# Side-chain changes in a nanobody directed at an ASCH domain-containing protein

The surface covered by this nanobody lay on an ASCH domain-containing protein from Pseudomonadota. It combined a largely nonpolar stretch of loop and helix, edged by glutamates, with neighbouring segments rich in arginine and lysine. All structures and shifts in binding described here were computed, and none was measured.

Target sequence: MQTLGVVPRLFPDIVSGRKTSTIRWREGPIVTGLLRYVCDGNPNLTAVVRVTRVTTMPLREAARYLGREAVWPDTVMLEGMREHYPEISLDDPVEIIEHLTPDQTAELLSDSNA

Starting nanobody sequence: EVQLVESGGGLVQPGGSLRLSCAASGFTLSDYYNSWVRQAPGKGLEWIGRINTGGSTLYNPSLKSLVTISRDNSKNTLYLQMNSLRAEDTATYYCATFDPGDYAGGMDYWGQGTTVTVSS

Folding the sequences together gives this model.
Amino acid sequence: MQTLGVVPRLFPDIVSGRKTSTIRWREGPIVTGLLRYVCDGNPNLTAVVRVTRVTTMPLREAARYLGREAVWPDTVMLEGMREHYPEISLDDPVEIIEHLTPDQTAELLSDSNA
Amino acid sequence: EVQLVESGGGLVQPGGSLRLSCAASGFTLSDYYNSWVRQAPGKGLEWIGRINTGGSTLYNPSLKSLVTISRDNSKNTLYLQMNSLRAEDTATYYCATFDPGDYAGGMDYWGQGTTVTVSS
């Protein structure tokens, strides 16, 4: 099963279903299907989600794609991404990974185990 | 429950000053980036600036001399100080929180806004 790390402050949002996407650079390939999030520094804290769409685009397009243009001018976007990816630029291709909540994923697995 | 509530708006004379507040509940502001955004009547949203998790500020260059963003972590409250106000600063002012480093679909919380009117 493919995995991605997530910072501890965001892990509860994955579990609650508030967070249903993530933007990654050079952490691929991530494909549609099951994905295990692993909480950074807490390897026993995990959540399984179903990836429904993976879209590649230059970083400068991500805020518009996600509907967040008003809080993500290019300078803020780049600063945030560089906390995790120090060499990233606005022209670098990122993967926008969209997924179901853990509860929705669990419901699908129950249905498909038949 | 997560909430952001702006306050401190109202009528102010040109040249005046005003401090807006944004009280957060249900989460810790300093775990996220916090921004002020405004919308003048009939216009689009305009980004004012942000304060990051470490307390460092970054401003819209066109507004930098007029505004100061601060955060009081003990009160879980974000502030916007505005000085030398002009009629063009008339707008609804919003606070928002987000995490730009791991782009969260559920991390973008907005308040309902507070209205500032600059008029003589």

Residues are numbered sequentially along each chain, without an antibody numbering scheme. At the start, binder framework residues V37, L45, W47 and W110 lay against target A70, V71, P73 and V76, while the binding loops, chiefly CDR3, made most other contacts. Each mutant was compared with the parent sequence, the best design up to that point.

## Y103R and G106S

In CDR3, Y103 made a backbone hydrogen bond to target K19, while G106 only grazed target R18, K19 and R68. The likely effect of Y103R with G106S was weaker predicted binding, and the parent sequence was kept. R103 formed salt bridges with target E27 and D40 but approached the positive R24, and S106 made a backbone hydrogen bond to target R68. Binder D31 and R50 lost contacts, and neither change could be blamed alone.

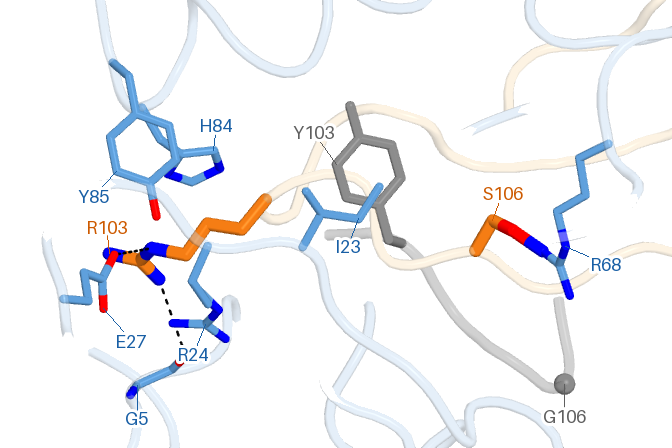
Y103R and G106S near target R24, E27 and R68, with old side chains gray, new ones orange and target residues blue. Here and below, any dashes link polar atoms that lie close in one sampled model; some don't hold up in repeat predictions, and the text doesn't count them.

## D31I, Y32K, D102L and D108A

Binder D31 made a backbone hydrogen bond to target R9, which Y32 brushed, while D102 and D108 formed salt bridges with target R24 and R68. According to the structural model, the four changes greatly decreased binding. The mutant could not be placed reliably. Removing three acids and adding a lysine plausibly suited this basic surface poorly.

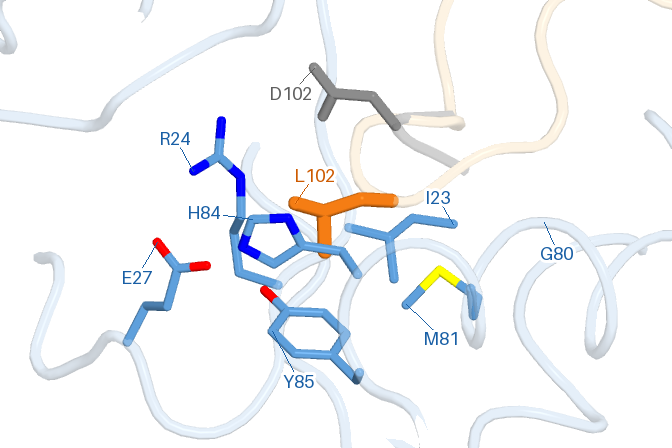
D102L with target R24, E27, H84 and Y85.

## Y33N

Y33 in CDR1 rested on target V76 and E79 and hydrogen-bonded to E83. The interaction between the target and the Y33N mutant was predicted to suffer. No dependable binding geometry emerged, but asparagine was probably too short to cover the helix and reach E83 as tyrosine had.

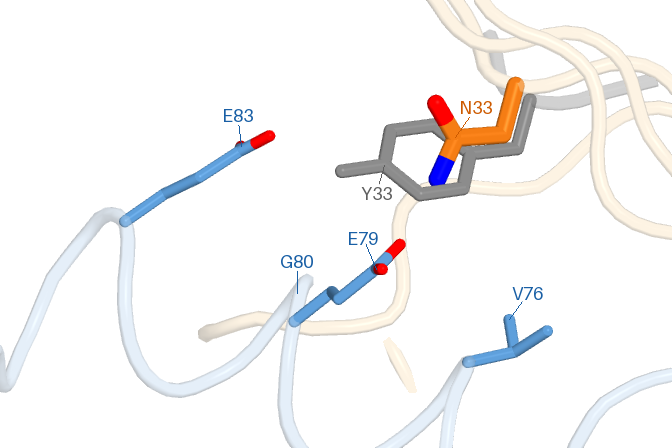
Y33N with target V76, E79, G80 and E83.

## F98K

F98 in CDR3 sat against target V71, W72 and V76. The expected effect of F98K was much weaker binding. The arrangement of the complex was uncertain, although the cost of burying a charged amine among nonpolar side chains offered a reasonable explanation.

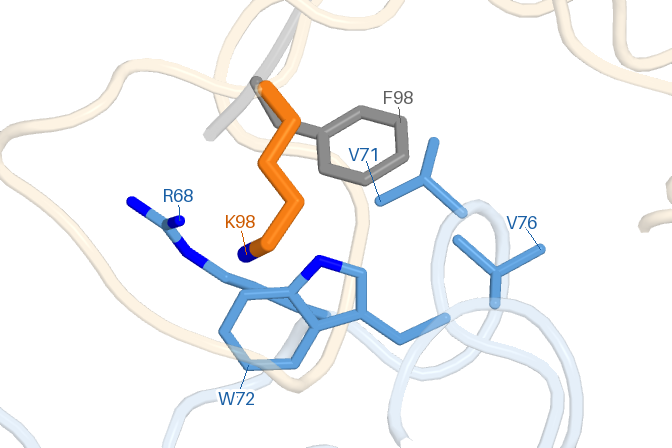
F98K with target V71, W72 and V76.

## A104M and G105L

A104 and G105 in CDR3 lightly touched target K19 and S21, and G105 also reached R68. In the model, A104M with G105L decreased binding. L105 leaned on target R68, but M104 hardly met W72, and binder P100 lost its packing there. The added bulk may have displaced the loop.

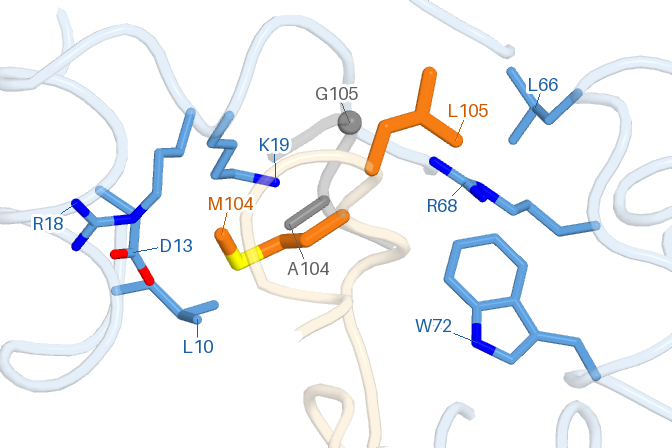
A104M and G105L with target K19, R68 and W72.

## Y32S, Y33R, L58F and A104V

Of these binder positions, only Y33 was well engaged, with target V76, E79 and E83; Y32, L58 in CDR2 and A104 made glancing contacts. The predicted interaction suffered badly, and no trustworthy pose was found. Loss of the Y33 ring may have contributed, as with Y33N, but its share could not be separated.

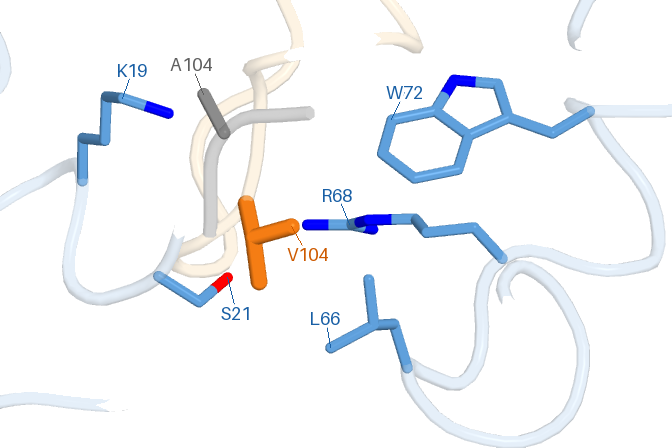
A104V with target K19, S21 and W72.

## D31L, Y33Q, F98I and G106R

Binder Y33 and F98 both lay on target V76, D31 bonded through its backbone to target R9, and G106 skirted target R18, K19 and R68. Together, the changes were expected to make binding far weaker. The new contacts could not be assigned. Losing two aromatic rings and adding arginine near basic residues were both possible causes.

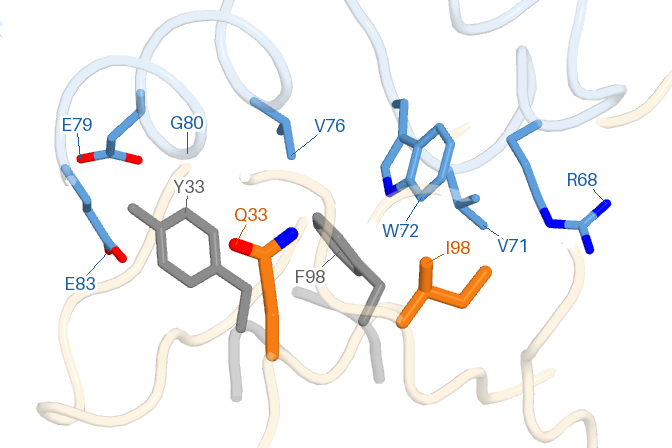
F98I and Y33Q with target V71, W72, V76 and E83.

## G105M and D108W

In CDR3, G105 made little contact, whereas D108 lay against target R68 and formed a salt bridge with it. According to the model, G105M with D108W sharply decreased binding, so the starting design remained the parent sequence. The mutant had no well-defined placement. Tryptophan could not replace the charge pair, and two large side chains may have crowded the loop.

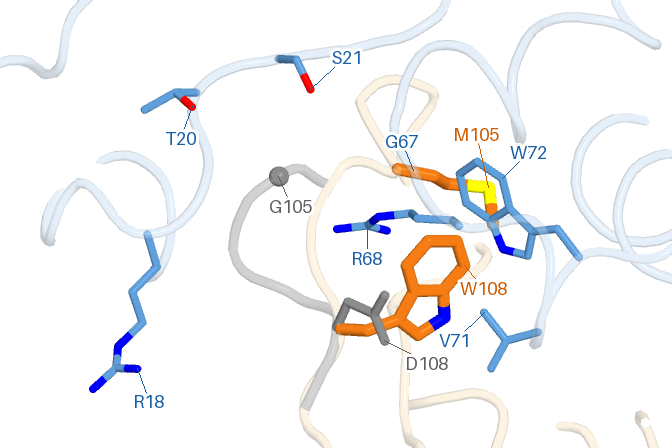
G105M and D108W with target S21, R68 and W72.

## F98H and P100V

Binder F98 covered target V71, W72 and V76, and nearby P100 touched W72 and G80. The interaction was predicted to benefit from F98H with P100V, and both were carried forward. H98 stayed on target V71 and hydrogen-bonded to W72, while V100 added V76 to the proline's contacts. Binder A104 also paired backbones with target I23. Histidine may have offered a useful polar ring, and removing proline may have let CDR3 settle.

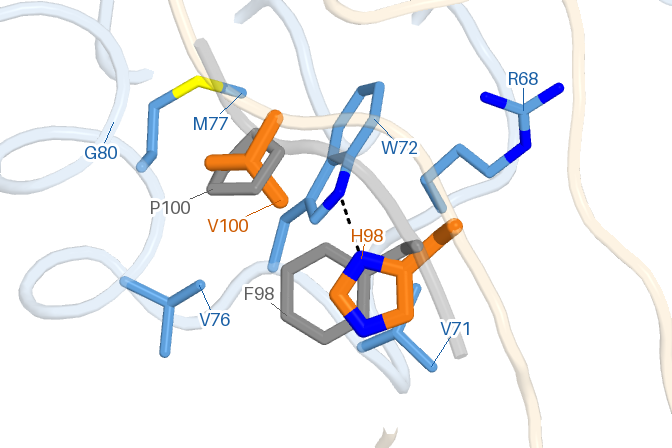
P100V and F98H with target V71, W72, V76 and G80.

## Y103R

Binder Y103 now lay against target G5, V6, V7, R24 and H84, with hydrogen bonds to K19 and D40. The likely effect of Y103R alone was stronger computed binding, and the mutant became the parent sequence. R103 packed along target R24, H84 and Y85 and formed a salt bridge with E27, apparently outweighing repulsion from R24. The earlier loss with this change may therefore have reflected G106S or the different parent sequence.

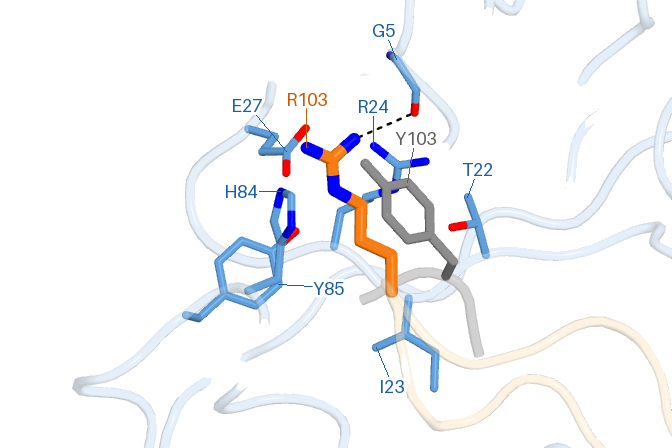
Y103R with target R24, E27, H84 and Y85.

## D31G and R103H

Binder D31 contacted target R9, and R103 held the salt bridge to target E27. The structural model indicated that D31G with R103H greatly decreased binding. G31 scarcely reached R9, and H103 touched target V6, R24 and H84 without bridging to E27. Binder H98 also lost its contacts with target W72. A shorter, mostly neutral histidine probably replaced arginine poorly, although D31G may have contributed.

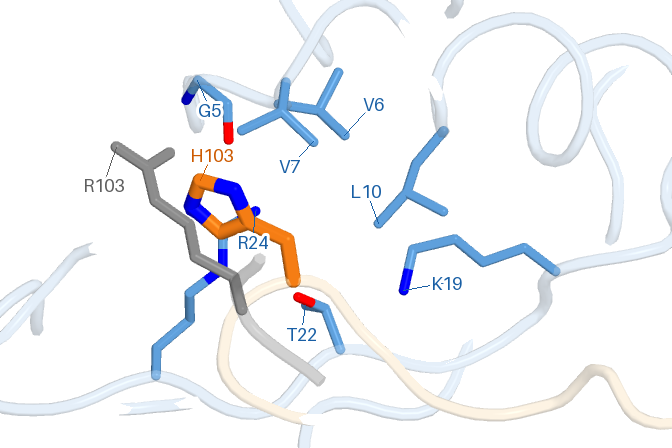
R103H with target V6, K19 and R24.

## R103Q and G105R

Alongside the R103 pairing with target E27, binder G105 made a backbone hydrogen bond to target K19. The modelled interaction suffered severely with R103Q and G105R. Q103 moved onto target V6, V7 and L10, while R105 paired with target D13, which binder Y32 no longer touched. The new salt bridge seemingly did not compensate for the contacts surrendered.

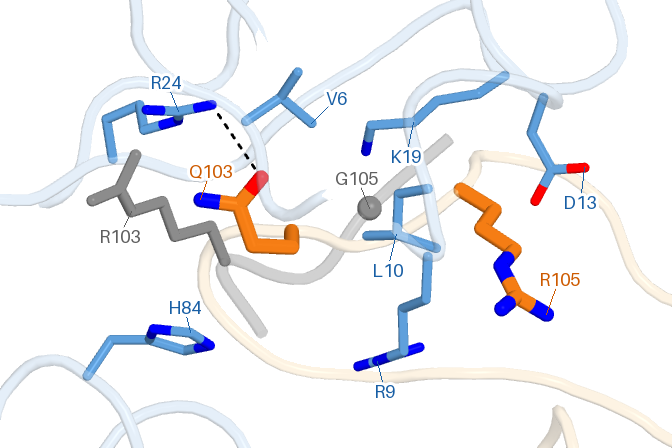
R103Q and G105R with target V6, L10, D13 and K19.

## T53R and A104G

T53 in CDR2 grazed target R9, while binder A104 touched target W72 and paired backbones with I23. The expected effect of T53R with A104G was stronger binding, and both entered the parent sequence. R53 formed a salt bridge with target E83 despite lying against the like-charged R9. G104 kept the I23 bond, and neighbouring G105 gained backbone bonds to target S21 and R68. The charge pair, a more pliable loop or both could have been responsible.

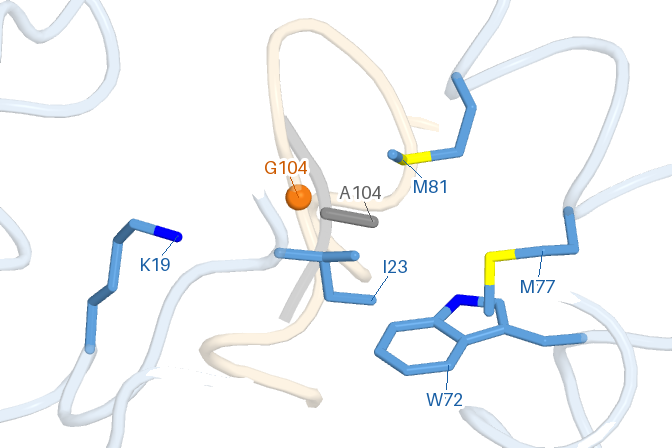
A104G with target K19, I23 and W72.

## G106S and M107P

In CDR3, G106 paired backbones with target T20, and M107 rested on target K19. According to the model, G106S with M107P greatly decreased binding, and the pair was not retained. S106 made only marginal contact, P107 met target D13, and binder V2, D31 and Y32 lost contacts. Replacing flexible glycine and adding rigid proline may have imposed a loop shape that fitted this parent sequence poorly.

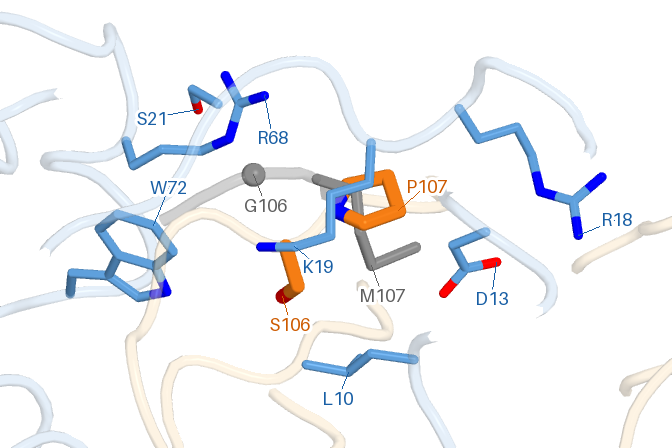
G106S and M107P with target D13, K19, R68 and W72.

## V100R

Binder V100 nestled among target W72, V76, M77 and G80. The interaction with the V100R mutant was predicted to suffer heavily. Arginine reached target E83 to form a salt bridge, but left W72, V76 and M77 and approached the positive R9. Compact nonpolar packing appeared to matter more here than another charge pair.

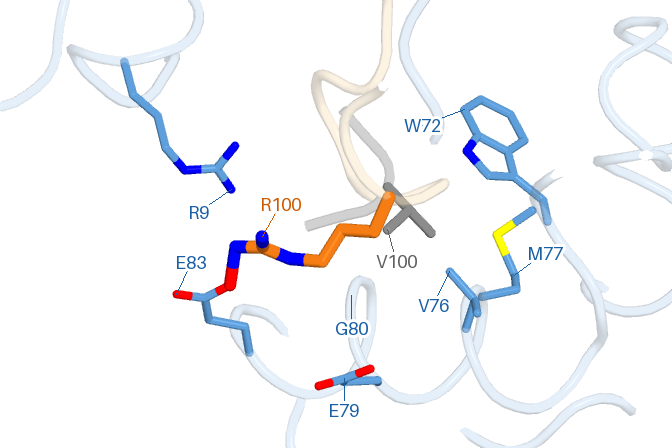
V100R with target R9, W72, V76, M77 and E83.

## R103Y

Binder R103 by now bridged to both target E27 and D40 while lying along R24, H84 and Y85. The computed effect of restoring tyrosine was weaker binding. Y103 kept contact with R24 and H84 but lost Y85 and the salt bridges, supporting the inference that arginine's reach to the acids was valuable.

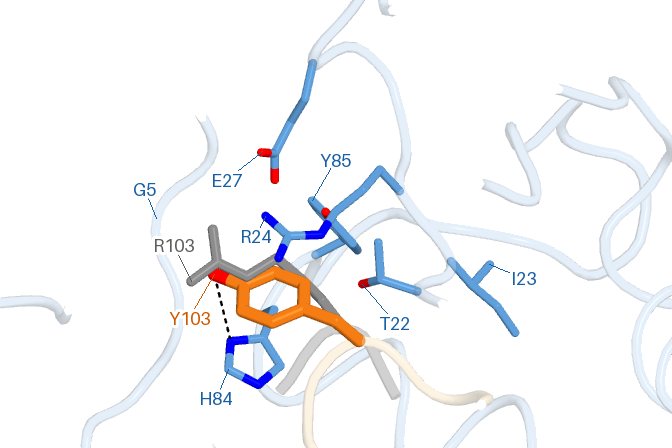
R103Y with target R24, E27, H84 and Y85.

## Y33W, V100T, G105M and Y109F

Binder Y33 hydrogen-bonded to target E83, V100 occupied the patch around target W72, G105 bonded to target S21 and R68, and Y109 lay on target R18. In the model, these changes decreased binding substantially. M105 gained packing on target I23, W72, M77 and M81, but W33 lost the E83 bond, T100 kept only W72, and F109 had no stable partner. The scattered losses presumably outweighed the local gain.

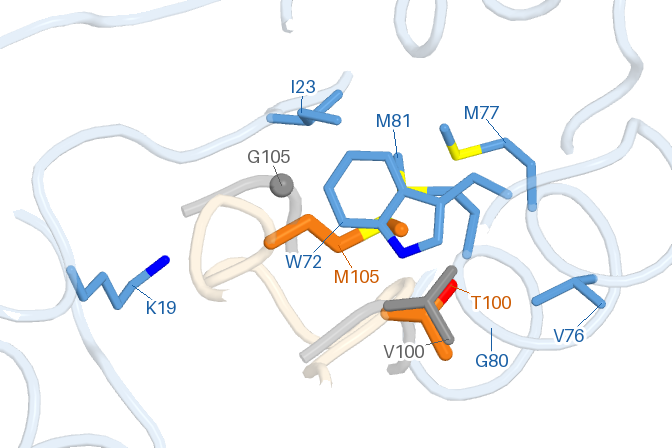
G105M and V100T with target I23, W72, M77 and M81.

## R50H, D99T, G106S and M107P

R50 in CDR2 and D99 in CDR3 formed salt bridges with target E79 and K19, respectively; G106 bonded to target T20, and M107 touched K19. The predicted interaction benefited, and all four changes were carried forward. H50 met target V76 and hydrogen-bonded to E79, while T99 stayed on target L10. S106 formed hydrogen bonds along target R18 to S21, and P107 fitted against D13, R18 and K19. Since G106S with M107P had been unfavourable in the same parent sequence, R50H, D99T or both made the difference, perhaps because releasing K19 let the loop reseat.

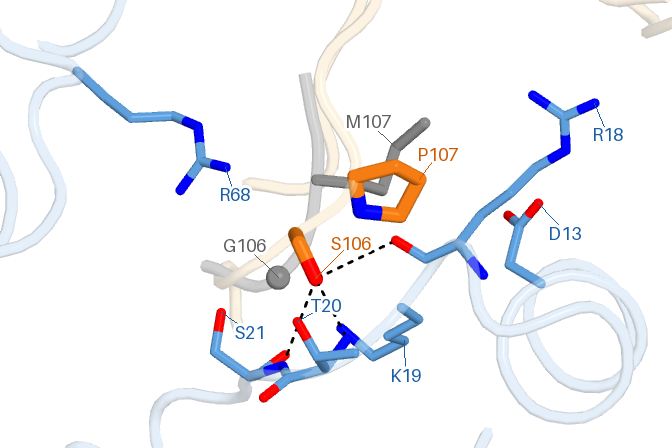
G106S and M107P with target D13, R18, K19, T20 and S21.

## Y32G and R103K

Y32 in CDR1 touched target L10 and hydrogen-bonded to D13, while R103 paired with target E27 and D40. The expected effect of Y32G with R103K was far weaker binding, and the parent sequence was kept. G32 made no lasting contact, and K103, although still positive and still beside target R24, lost the salt bridges. Lysine may have lacked the reach of arginine's broad guanidinium group, but the missing tyrosine could also have mattered.

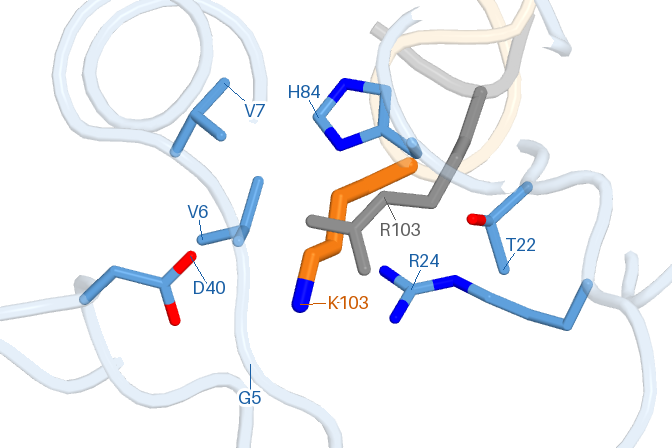
R103K with target T22, R24, D40 and H84.

## The resulting design and the preferences of the target

The best design carried R50H, T53R, F98H, D99T, P100V, Y103R, A104G, G106S and M107P, and was predicted to bind far better than the starting nanobody.

Final sequence: EVQLVESGGGLVQPGGSLRLSCAASGFTLSDYYNSWVRQAPGKGLEWIGHINRGGSTLYNPSLKSLVTISRDNSKNTLYLQMNSLRAEDTATYYCATHTVGDRGGSPDYWGQGTTVTVSS

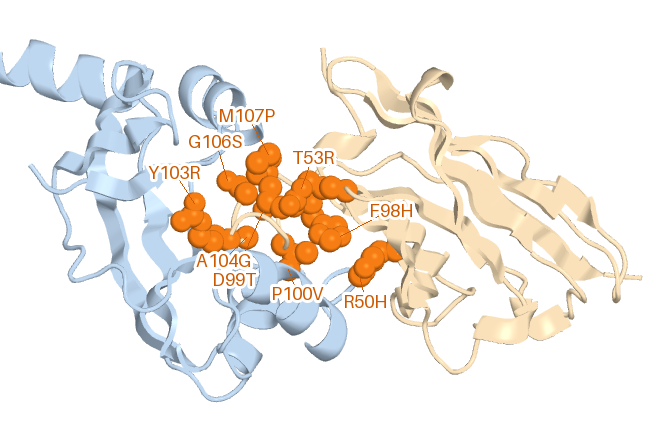
The whole final complex, with the target pale blue, the binder pale orange and side chains that differ from the start as orange spheres.

The predictions favoured a binder that covered the target's nonpolar patch around V71, W72 and V76 with a ring at position 98 and a compact hydrophobic residue at 100, best met by histidine and valine together. Framework V37, L45, W47 and W110 adjoined them but were never varied. Along the target's acidic helix edge, E79 and E83, the preferred design kept tyrosine at 33, joined by H50 and R53, neither of which was tested alone.

Arginine was favoured at binder position 103, where it reached target E27 and D40. Glycines at 104 and 105 suited close backbone contact, and S106 with P107 fitted the target's R18 to S21 segment only in the company of H50 and T99. Binder Y32, D102 and D108, which ended facing target D13, R9 and R68, seemed worth keeping, although they were replaced only in combinations. The predictions argued against lysine at 98, arginine at 100, a short side chain at 33 and added bulk at 104 and 105, and against gaining a salt bridge at the expense of established nonpolar packing.